Interviewer: Which surface does the binder cover? The target is a DUF1540 domain-containing protein from Eubacteriales: MVYLDCAQYDCCHNKAGACYLGSIKVHHAGEKDAVCSSYRCNESVGNVATDNAPATVETEVRCDDKGCKYLEGRACCADHVCIDECGCGPKCTTRKTARQSRS

The starting design is a 90-residue minibinder: SNREGRRILRRRFRLFYRTLKKPVSAKKIKLLGKHVIEQYEMMKKMKFSKKEIIIYFKILSLFKKAKISPKTKKRILKLLNEMIKLLKKQ

A model of the two together, with the target as the first chain:
């Protein structure tokens, strides 16, 4: 479980930068990018519940980017994950290679 | 806790700032306004200073305008930056 900030504001799961889906999938997109595949454009899908949402939520991030230092098994263990809008889809900008972290 | 909640909100205001600072369409600015209003509903249950509340109301007021001119956008960005600074100070 991580704290997540997402700038893909047109996603139906996005409420003020938080993701209320509970669990998202992030895929290594055939290049150096790690992209959220749980994104749903608000204009083309049904709405999530808009009830009283807590001010802070944690999100499960399931990821297949084996090159990322924050991946433990199939789950992200970073303290905080940031996802930004990108032409290739909502992109994880927290991703960091394990080799770069070698001191 | 209130300190952790303030850190989270500070990051979310920075996210609004970075998104709005880019060249964005009027449609996207309206979308951002909806998210800022939604965050207010979450924020008002937390303990905040009078100054933080005043600045937030100014931001909401500007986002509620029917049209957001480039001048209004600059003013929103300045107020967002001020809120970010206040949330850092506790």
């Amino acid at each position: 479980m991580v704290y997540l900030d997402c700038a893909q504001y047109d996603c139906c799961h996005n409420k003020a930068g938080a993701c209320y889906l509970g669990s998202i999938k992030v895929h290594h997109a055939g290049e150096k990018d790690a992209v959220c595949s749980s994104y749903r454009c608000n204009e083309s899908v049904g709405n999530v519940a808009t009830d009283n949402a807590p001010a802070t939520v944690e999100t499960e991030v399931r990821c297949d980017d084996k090159g990322c230092k924050y991946l433990e098994g199939r789950a992200c263990c970073a303290d905080h994950v940031c996802i930004d809008e990108c032409g290739c889809g909502p992109k994880c900008t927290t991703r960091k290679t394990a080799r770069q972290s070698r001191s | 806790s209130n300190r952790e909640g303030r850190r989270i909100l500070r990051r979310r205001f920075r996210l609004f700032y970075r998104t709005l600072k880019k060249p964005v369409s009027a449609k996207k600015i309206k979308l951002l306004g909806k998210h800022v209003i939604e965050q207010y509903e979450m924020m008002k249950k937390m303990k905040f200073s009078k100054k933080e509340i005043i600045i937030y109301f100014k931001i909401l007021s500007l986002f509620k305008k029917a049209k957001i001119s480039p001048k209004t956008k600059k003013r929103i960005l300045k107020l967002l930056n001020e809120m970010i600074k206040l949330l850092k100070k506790q």

Designer: Two binder helices lie across a patch of strands and loops. It includes the target's aromatic Tyr3 and Tyr9, small Ala16 and Ala55, and polar Asp5, Lys15 and His80. All structures and binding effects here come from computation, not measurement.

Interviewer: The first variant combines Thr19Arg and Glu38Asp. Binder Thr19 rests against target Tyr9, and Glu38 forms a salt bridge with target Lys15. What happens?

Designer: Predicted affinity decreases sharply, and no reliable binding pose emerges. Arginine may be too long beside Tyr9, or aspartate too short for the bridge.

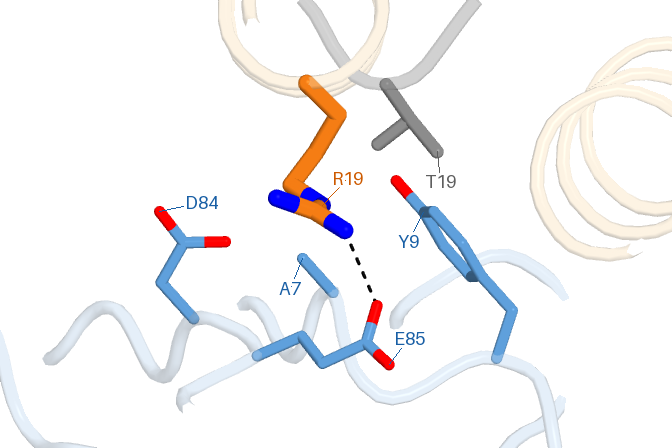
Thr19Arg near target Tyr9, Asp84 and Glu85, with the old side chain gray, the new one orange and target residues blue. Only one of the repeated predictions is pictured each time, with dashes for its possible hydrogen bonds; the text counts only contacts that most of the models share.

Interviewer: What about Thr19Arg with Glu4Leu, where the glutamate only grazes target Tyr3?

Designer: The modelled interface deteriorates badly, leaving the binder's placement uncertain. Arg19 is common to both variants, which makes it the suspect.

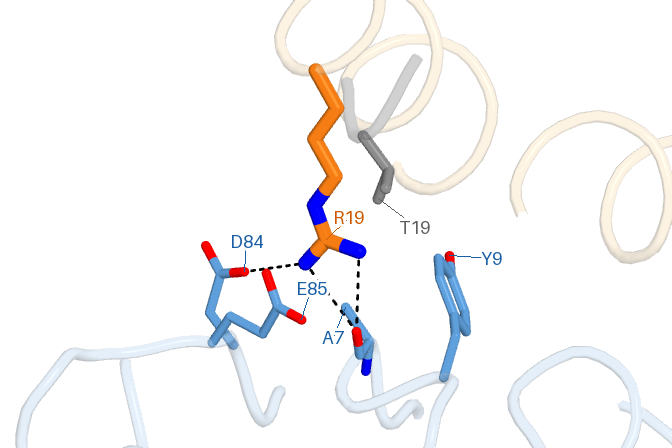
Thr19Arg beside target Ala7, Tyr9, Asp84 and Glu85.

Interviewer: Next come Arg12Trp and His35Phe. Arg12 pairs with target Asp5 and hydrogen-bonds to Ala55's backbone, while His35 bonds to the backbones of target Tyr9 and Ala16.

Designer: This is computed to be very unfavorable, with no dependable pose. Tryptophan lacks the charge and phenylalanine cannot make side-chain hydrogen bonds, so either could cost a polar anchor.

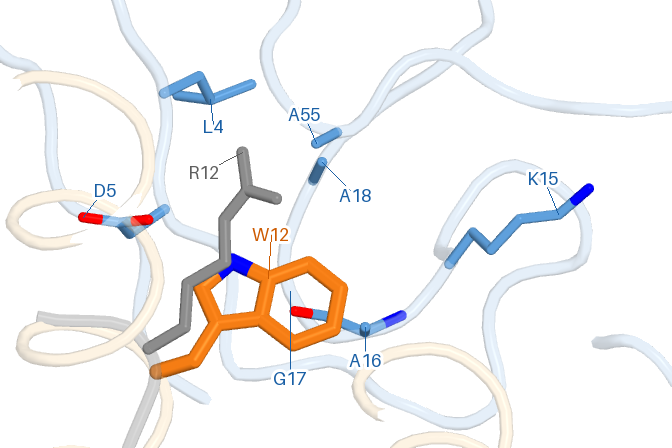
Arg12Trp overlaid on the earlier pose, near target Asp5, Ala18 and Ala55.

Interviewer: And Thr19Ser with Met42Leu? The old residues touch target Tyr9 and Ala55, respectively.

Designer: Predicted affinity decreases steeply, and the complex is poorly defined. Serine lacks threonine's methyl group and leucine has less reach than methionine, so either might loosen the packing.

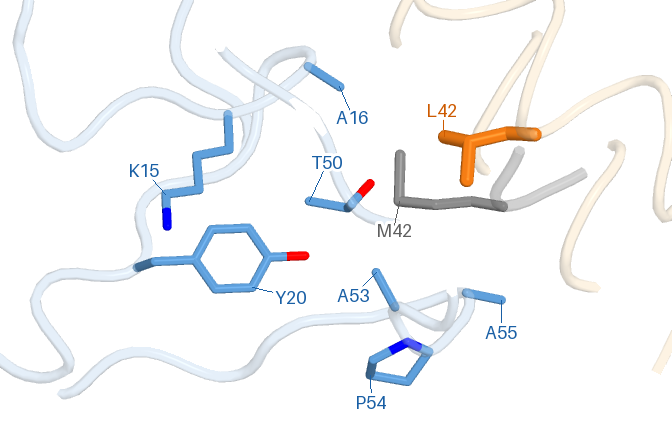
Met42Leu near target Lys15, Ala16, Tyr20 and Ala55.

Interviewer: Suppose Glu4Leu, beside target Tyr3, accompanies Phe16Leu, whose ring lies against target Tyr9 and Ala16.

Designer: The modelled interface improves, and this becomes the parent sequence. Leu4 now packs against Tyr3, while Leu16 only brushes Tyr9. A hydrophobic partner probably suits the Tyr3 ring better than a carboxylate, although the two contributions cannot be separated.

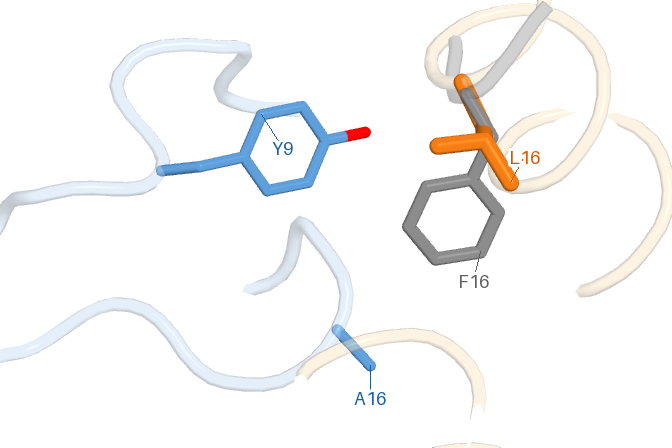
Phe16Leu beside target Tyr9 and Ala16.

Interviewer: How does that parent take Leu31Met and Glu38Lys? Leu31 contacts target Tyr9 and Asp10, and Glu38 lies along target Lys15.

Designer: The pair is computed to be strongly unfavorable and yields no trustworthy pose. Lys38 may repel Lys15, and flexible methionine may support Tyr9 less well.

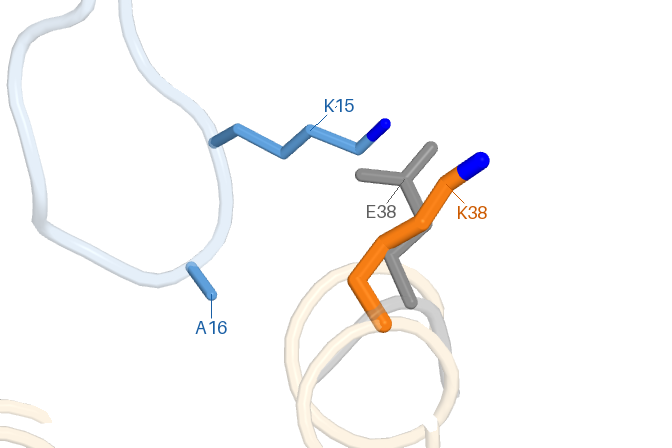
Glu38Lys overlaid on the earlier pose, beside target Lys15 and Ala16.

Interviewer: Consider Arg11Ile and Lys22Arg. Arg11 packs against and hydrogen-bonds to target His80, and Lys22, in a binder loop, pairs with target Asp84.

Designer: Predicted affinity decreases greatly, with no settled arrangement. Position 22 keeps its charge, so I suspect isoleucine, which cannot supply the bond to His80.

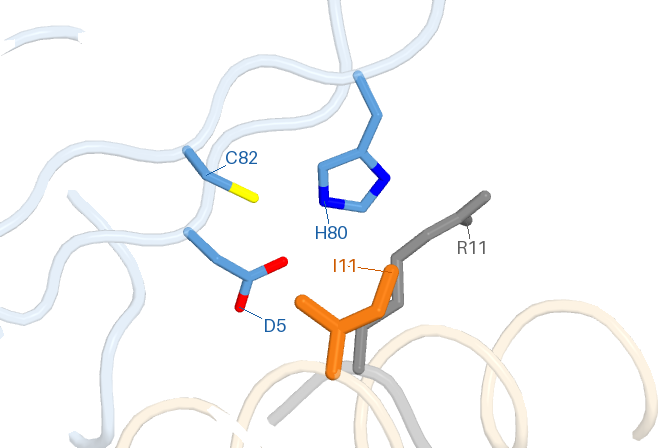
Arg11Ile near target Asp5, His80 and Cys82.

Interviewer: What of Arg12Tyr with Leu15Ile? Arg12 bonds to the target's Ala55 backbone, and Leu15 nestles among its Asp5, Cys6, Ala7 and Tyr9.

Designer: The modelled interface deteriorates severely, and the docking becomes unreliable. Tyrosine may not reproduce arginine's bonding, and isoleucine, branching nearer the backbone, may fit leucine's niche poorly.

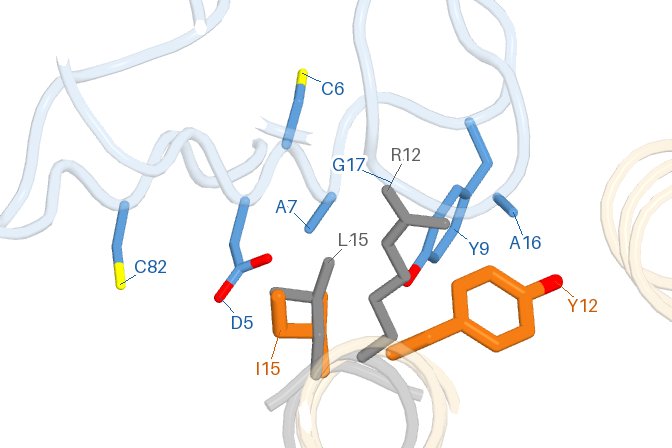
Leu15Ile and Arg12Tyr near target Asp5, Cys6, Ala7 and Tyr9.

Interviewer: Now take Leu4Ser and Arg11Thr, changing the partners of target Tyr3 and His80.

Designer: They are computed to be highly unfavorable, with no credible pose. Both side chains shrink, plausibly giving up hydrophobic cover on Tyr3 and reach toward His80.

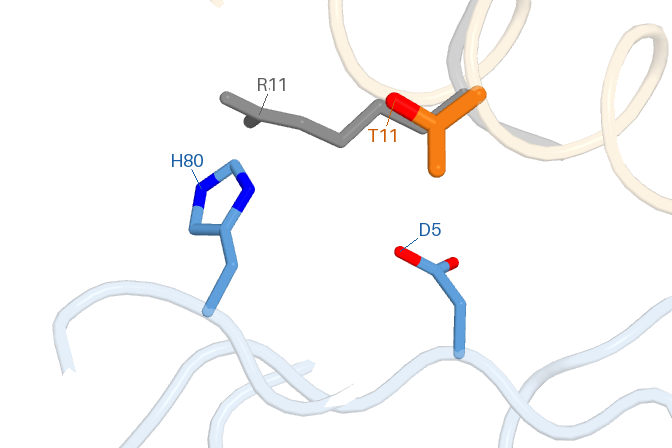
Arg11Thr near target Asp5 and His80.

Interviewer: Another variant pairs Leu4His with Leu16Phe, where Leu4 packs on target Tyr3 and Leu16 skims target Tyr9.

Designer: Predicted affinity decreases dramatically, and the pose is unresolved. The starting design accommodates Phe16, so the more polar histidine against Tyr3 seems the likelier problem.

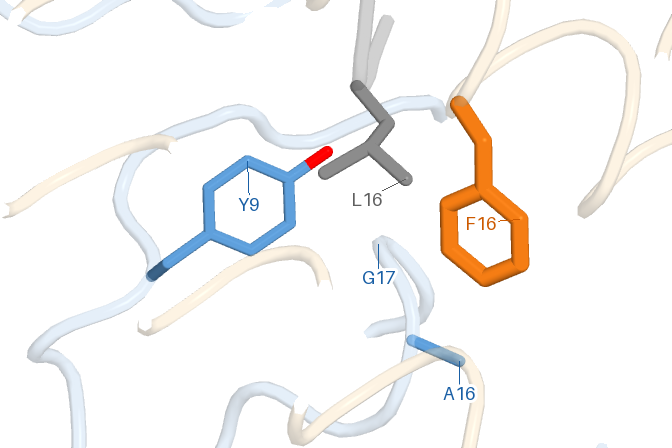
Leu16Phe near target Tyr9, Ala16 and Gly17.

Interviewer: How about Arg11Asn and Lys27Arg? Arg11 bonds to target His80, while Lys27 has no consistent target partner in this parent.

Designer: The modelled interface deteriorates, though a pose persists. Asn11 keeps both the bond and the packing with His80, and Arg27 finds no lasting contact. Elsewhere, binder Met42 loses touch with target Lys15. Losing a positive charge near target Asp5 may also matter.

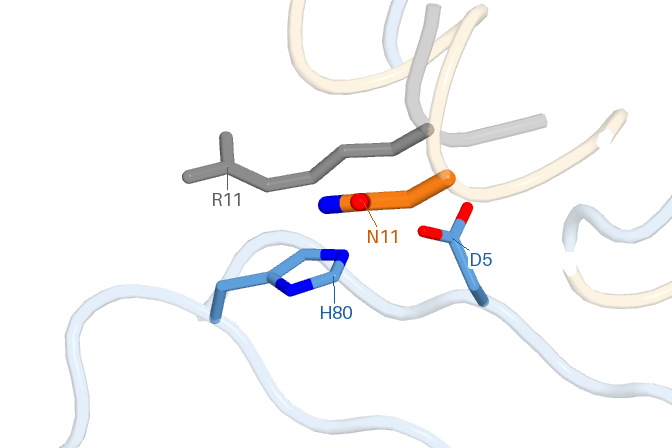
Arg11Asn beside target Asp5 and His80.

Interviewer: Then there are Ile8Phe and Thr19Leu. Ile8 sits against target Tyr3 and Thr56, and Thr19 against target Tyr9.

Designer: Predicted affinity decreases substantially, without a convincing pose. Both replacements are bulkier and may crowd sites already filled.

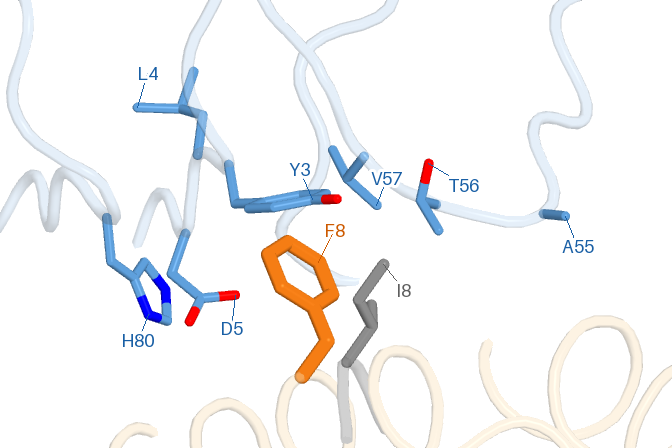
Ile8Phe near target Tyr3, Ala55 and Thr56.

Interviewer: What if Arg11Tyr, at the contact with target His80, joins Lys27Arg, which replaces a largely unengaged lysine?

Designer: That is computed to be very unfavorable, and no clear pose survives. The Asn11 variant also carries Arg27 and keeps its pose, so tyrosine appears responsible for the difference, perhaps because its rigid ring fits poorly beside His80.

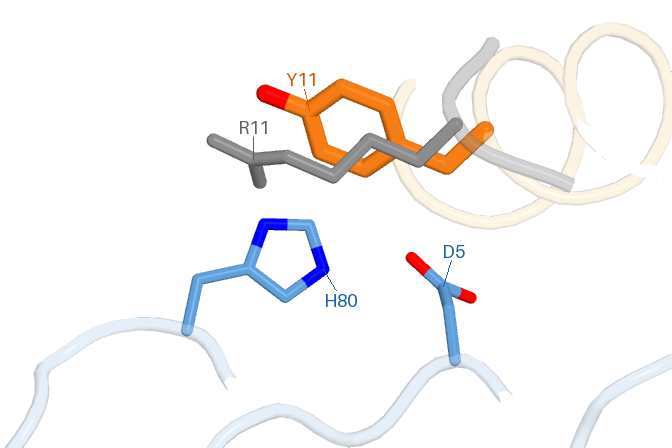
Arg11Tyr beside target Asp5 and His80.

Interviewer: And Glu38Asp with Gln39Leu? Glu38 touches target Lys15, and Gln39 touches target Ala16.

Designer: Predicted affinity increases, and both mutations enter the parent sequence. Asp38 and Leu39 keep the same partners. Elsewhere, binder Ile8 and Leu9 gain packing on target Ala55, and Arg12 gains a hydrogen bond to the backbone of target Leu4. Leucine plausibly suits alanine's methyl group while aspartate preserves the charge near Lys15, but neither can be credited alone.

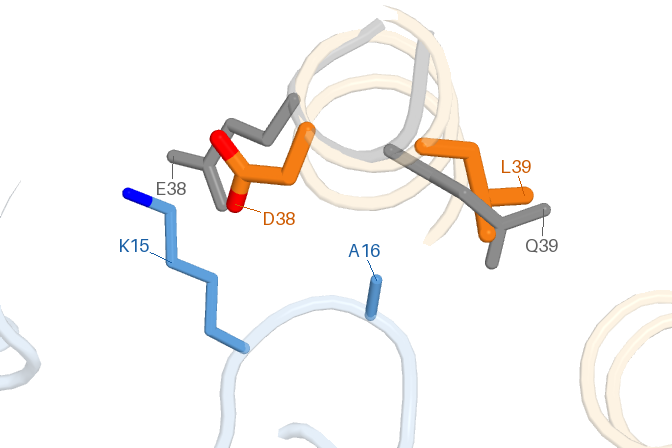
Glu38Asp and Gln39Leu beside target Lys15 and Ala16.

Interviewer: From there, what do Leu4Phe and Glu41Arg do? Binder Leu4 contacts target Tyr3 and Thr56, and Glu41 just reaches target Asn52.

Designer: The modelled interface deteriorates. Phe4 keeps those contacts and Arg41 forms a salt bridge with target Asp51, but binder Ile8 and Leu9 lose their packing on Ala55. That loss may outweigh the new bridge.

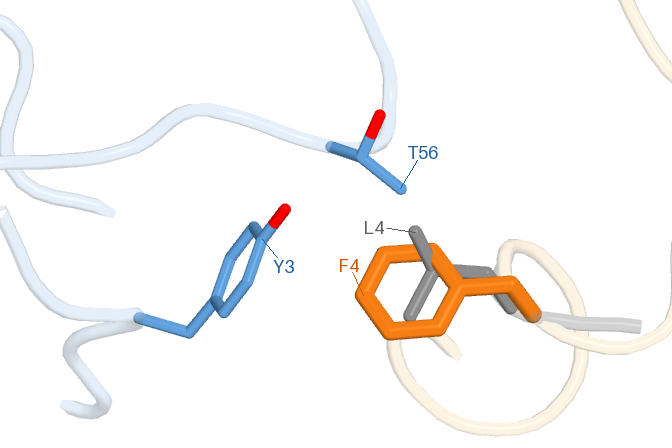
Leu4Phe beside target Tyr3 and Thr56.

Interviewer: What about Arg12His with Leu32Met? Arg12 now engages the target's Asp5, Leu4 backbone, Gly17 and Ala18, while Leu32 leans on target Tyr9.

Designer: Predicted affinity decreases sharply, leaving no well-defined complex. Histidine is shorter and mostly neutral, so it probably cannot sustain arginine's network, though methionine may also disturb the packing around Tyr9.

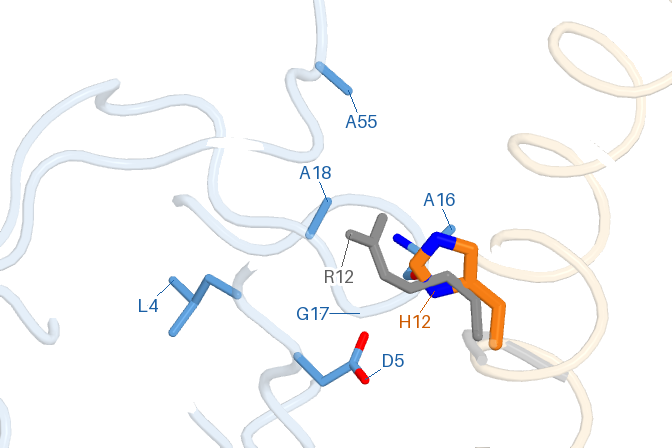
Arg12His near target Leu4, Asp5, Gly17 and Ala18.

Interviewer: Which design comes out best overall?

Designer: The one carrying Glu4Leu, Phe16Leu, Glu38Asp and Gln39Leu. Its modelled interface is confident, and predicted affinity increases greatly over the start: SNRLGRRILRRRFRLLYRTLKKPVSAKKIKLLGKHVIDLYEMMKKMKFSKKEIIIYFKILSLFKKAKISPKTKKRILKLLNEMIKLLKKQ

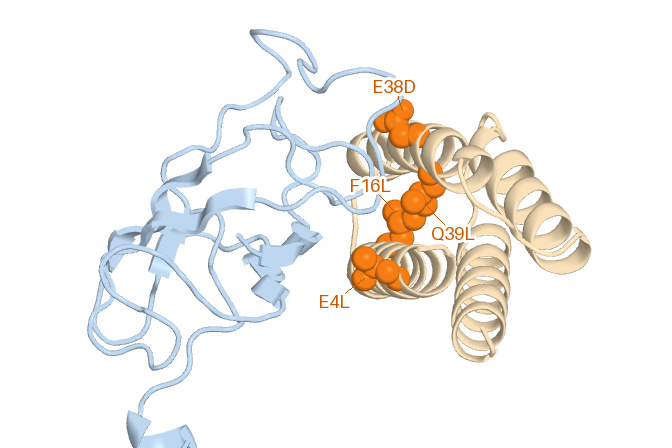
The final complex, with the target pale blue, the binder pale orange and side chains that differ from the start as orange spheres.

Interviewer: So what does this target want from a binder?

Designer: The predictions favor aliphatic packing around fixed polar anchors. Binder Leu4 and Ile8 cover target Tyr3 and Thr56, while Leu15, Leu16, Thr19, Leu31 and Leu32 surround target Tyr9. Leu39 meets target Ala16, and Leu9 and Met42 reach target Ala55.

For anchors, they favor arginines at binder positions 11 and 12 beside target Asp5, His35 bonding to the backbone of the target's loop, and an acidic residue at 38 near target Lys15.

They argue against replacing those arginines or Thr19, adding rings at 4 or 8, putting a positive charge at 38, or trading packing for a peripheral salt bridge. Because the mutations come in pairs, each of these single-position preferences remains an inference.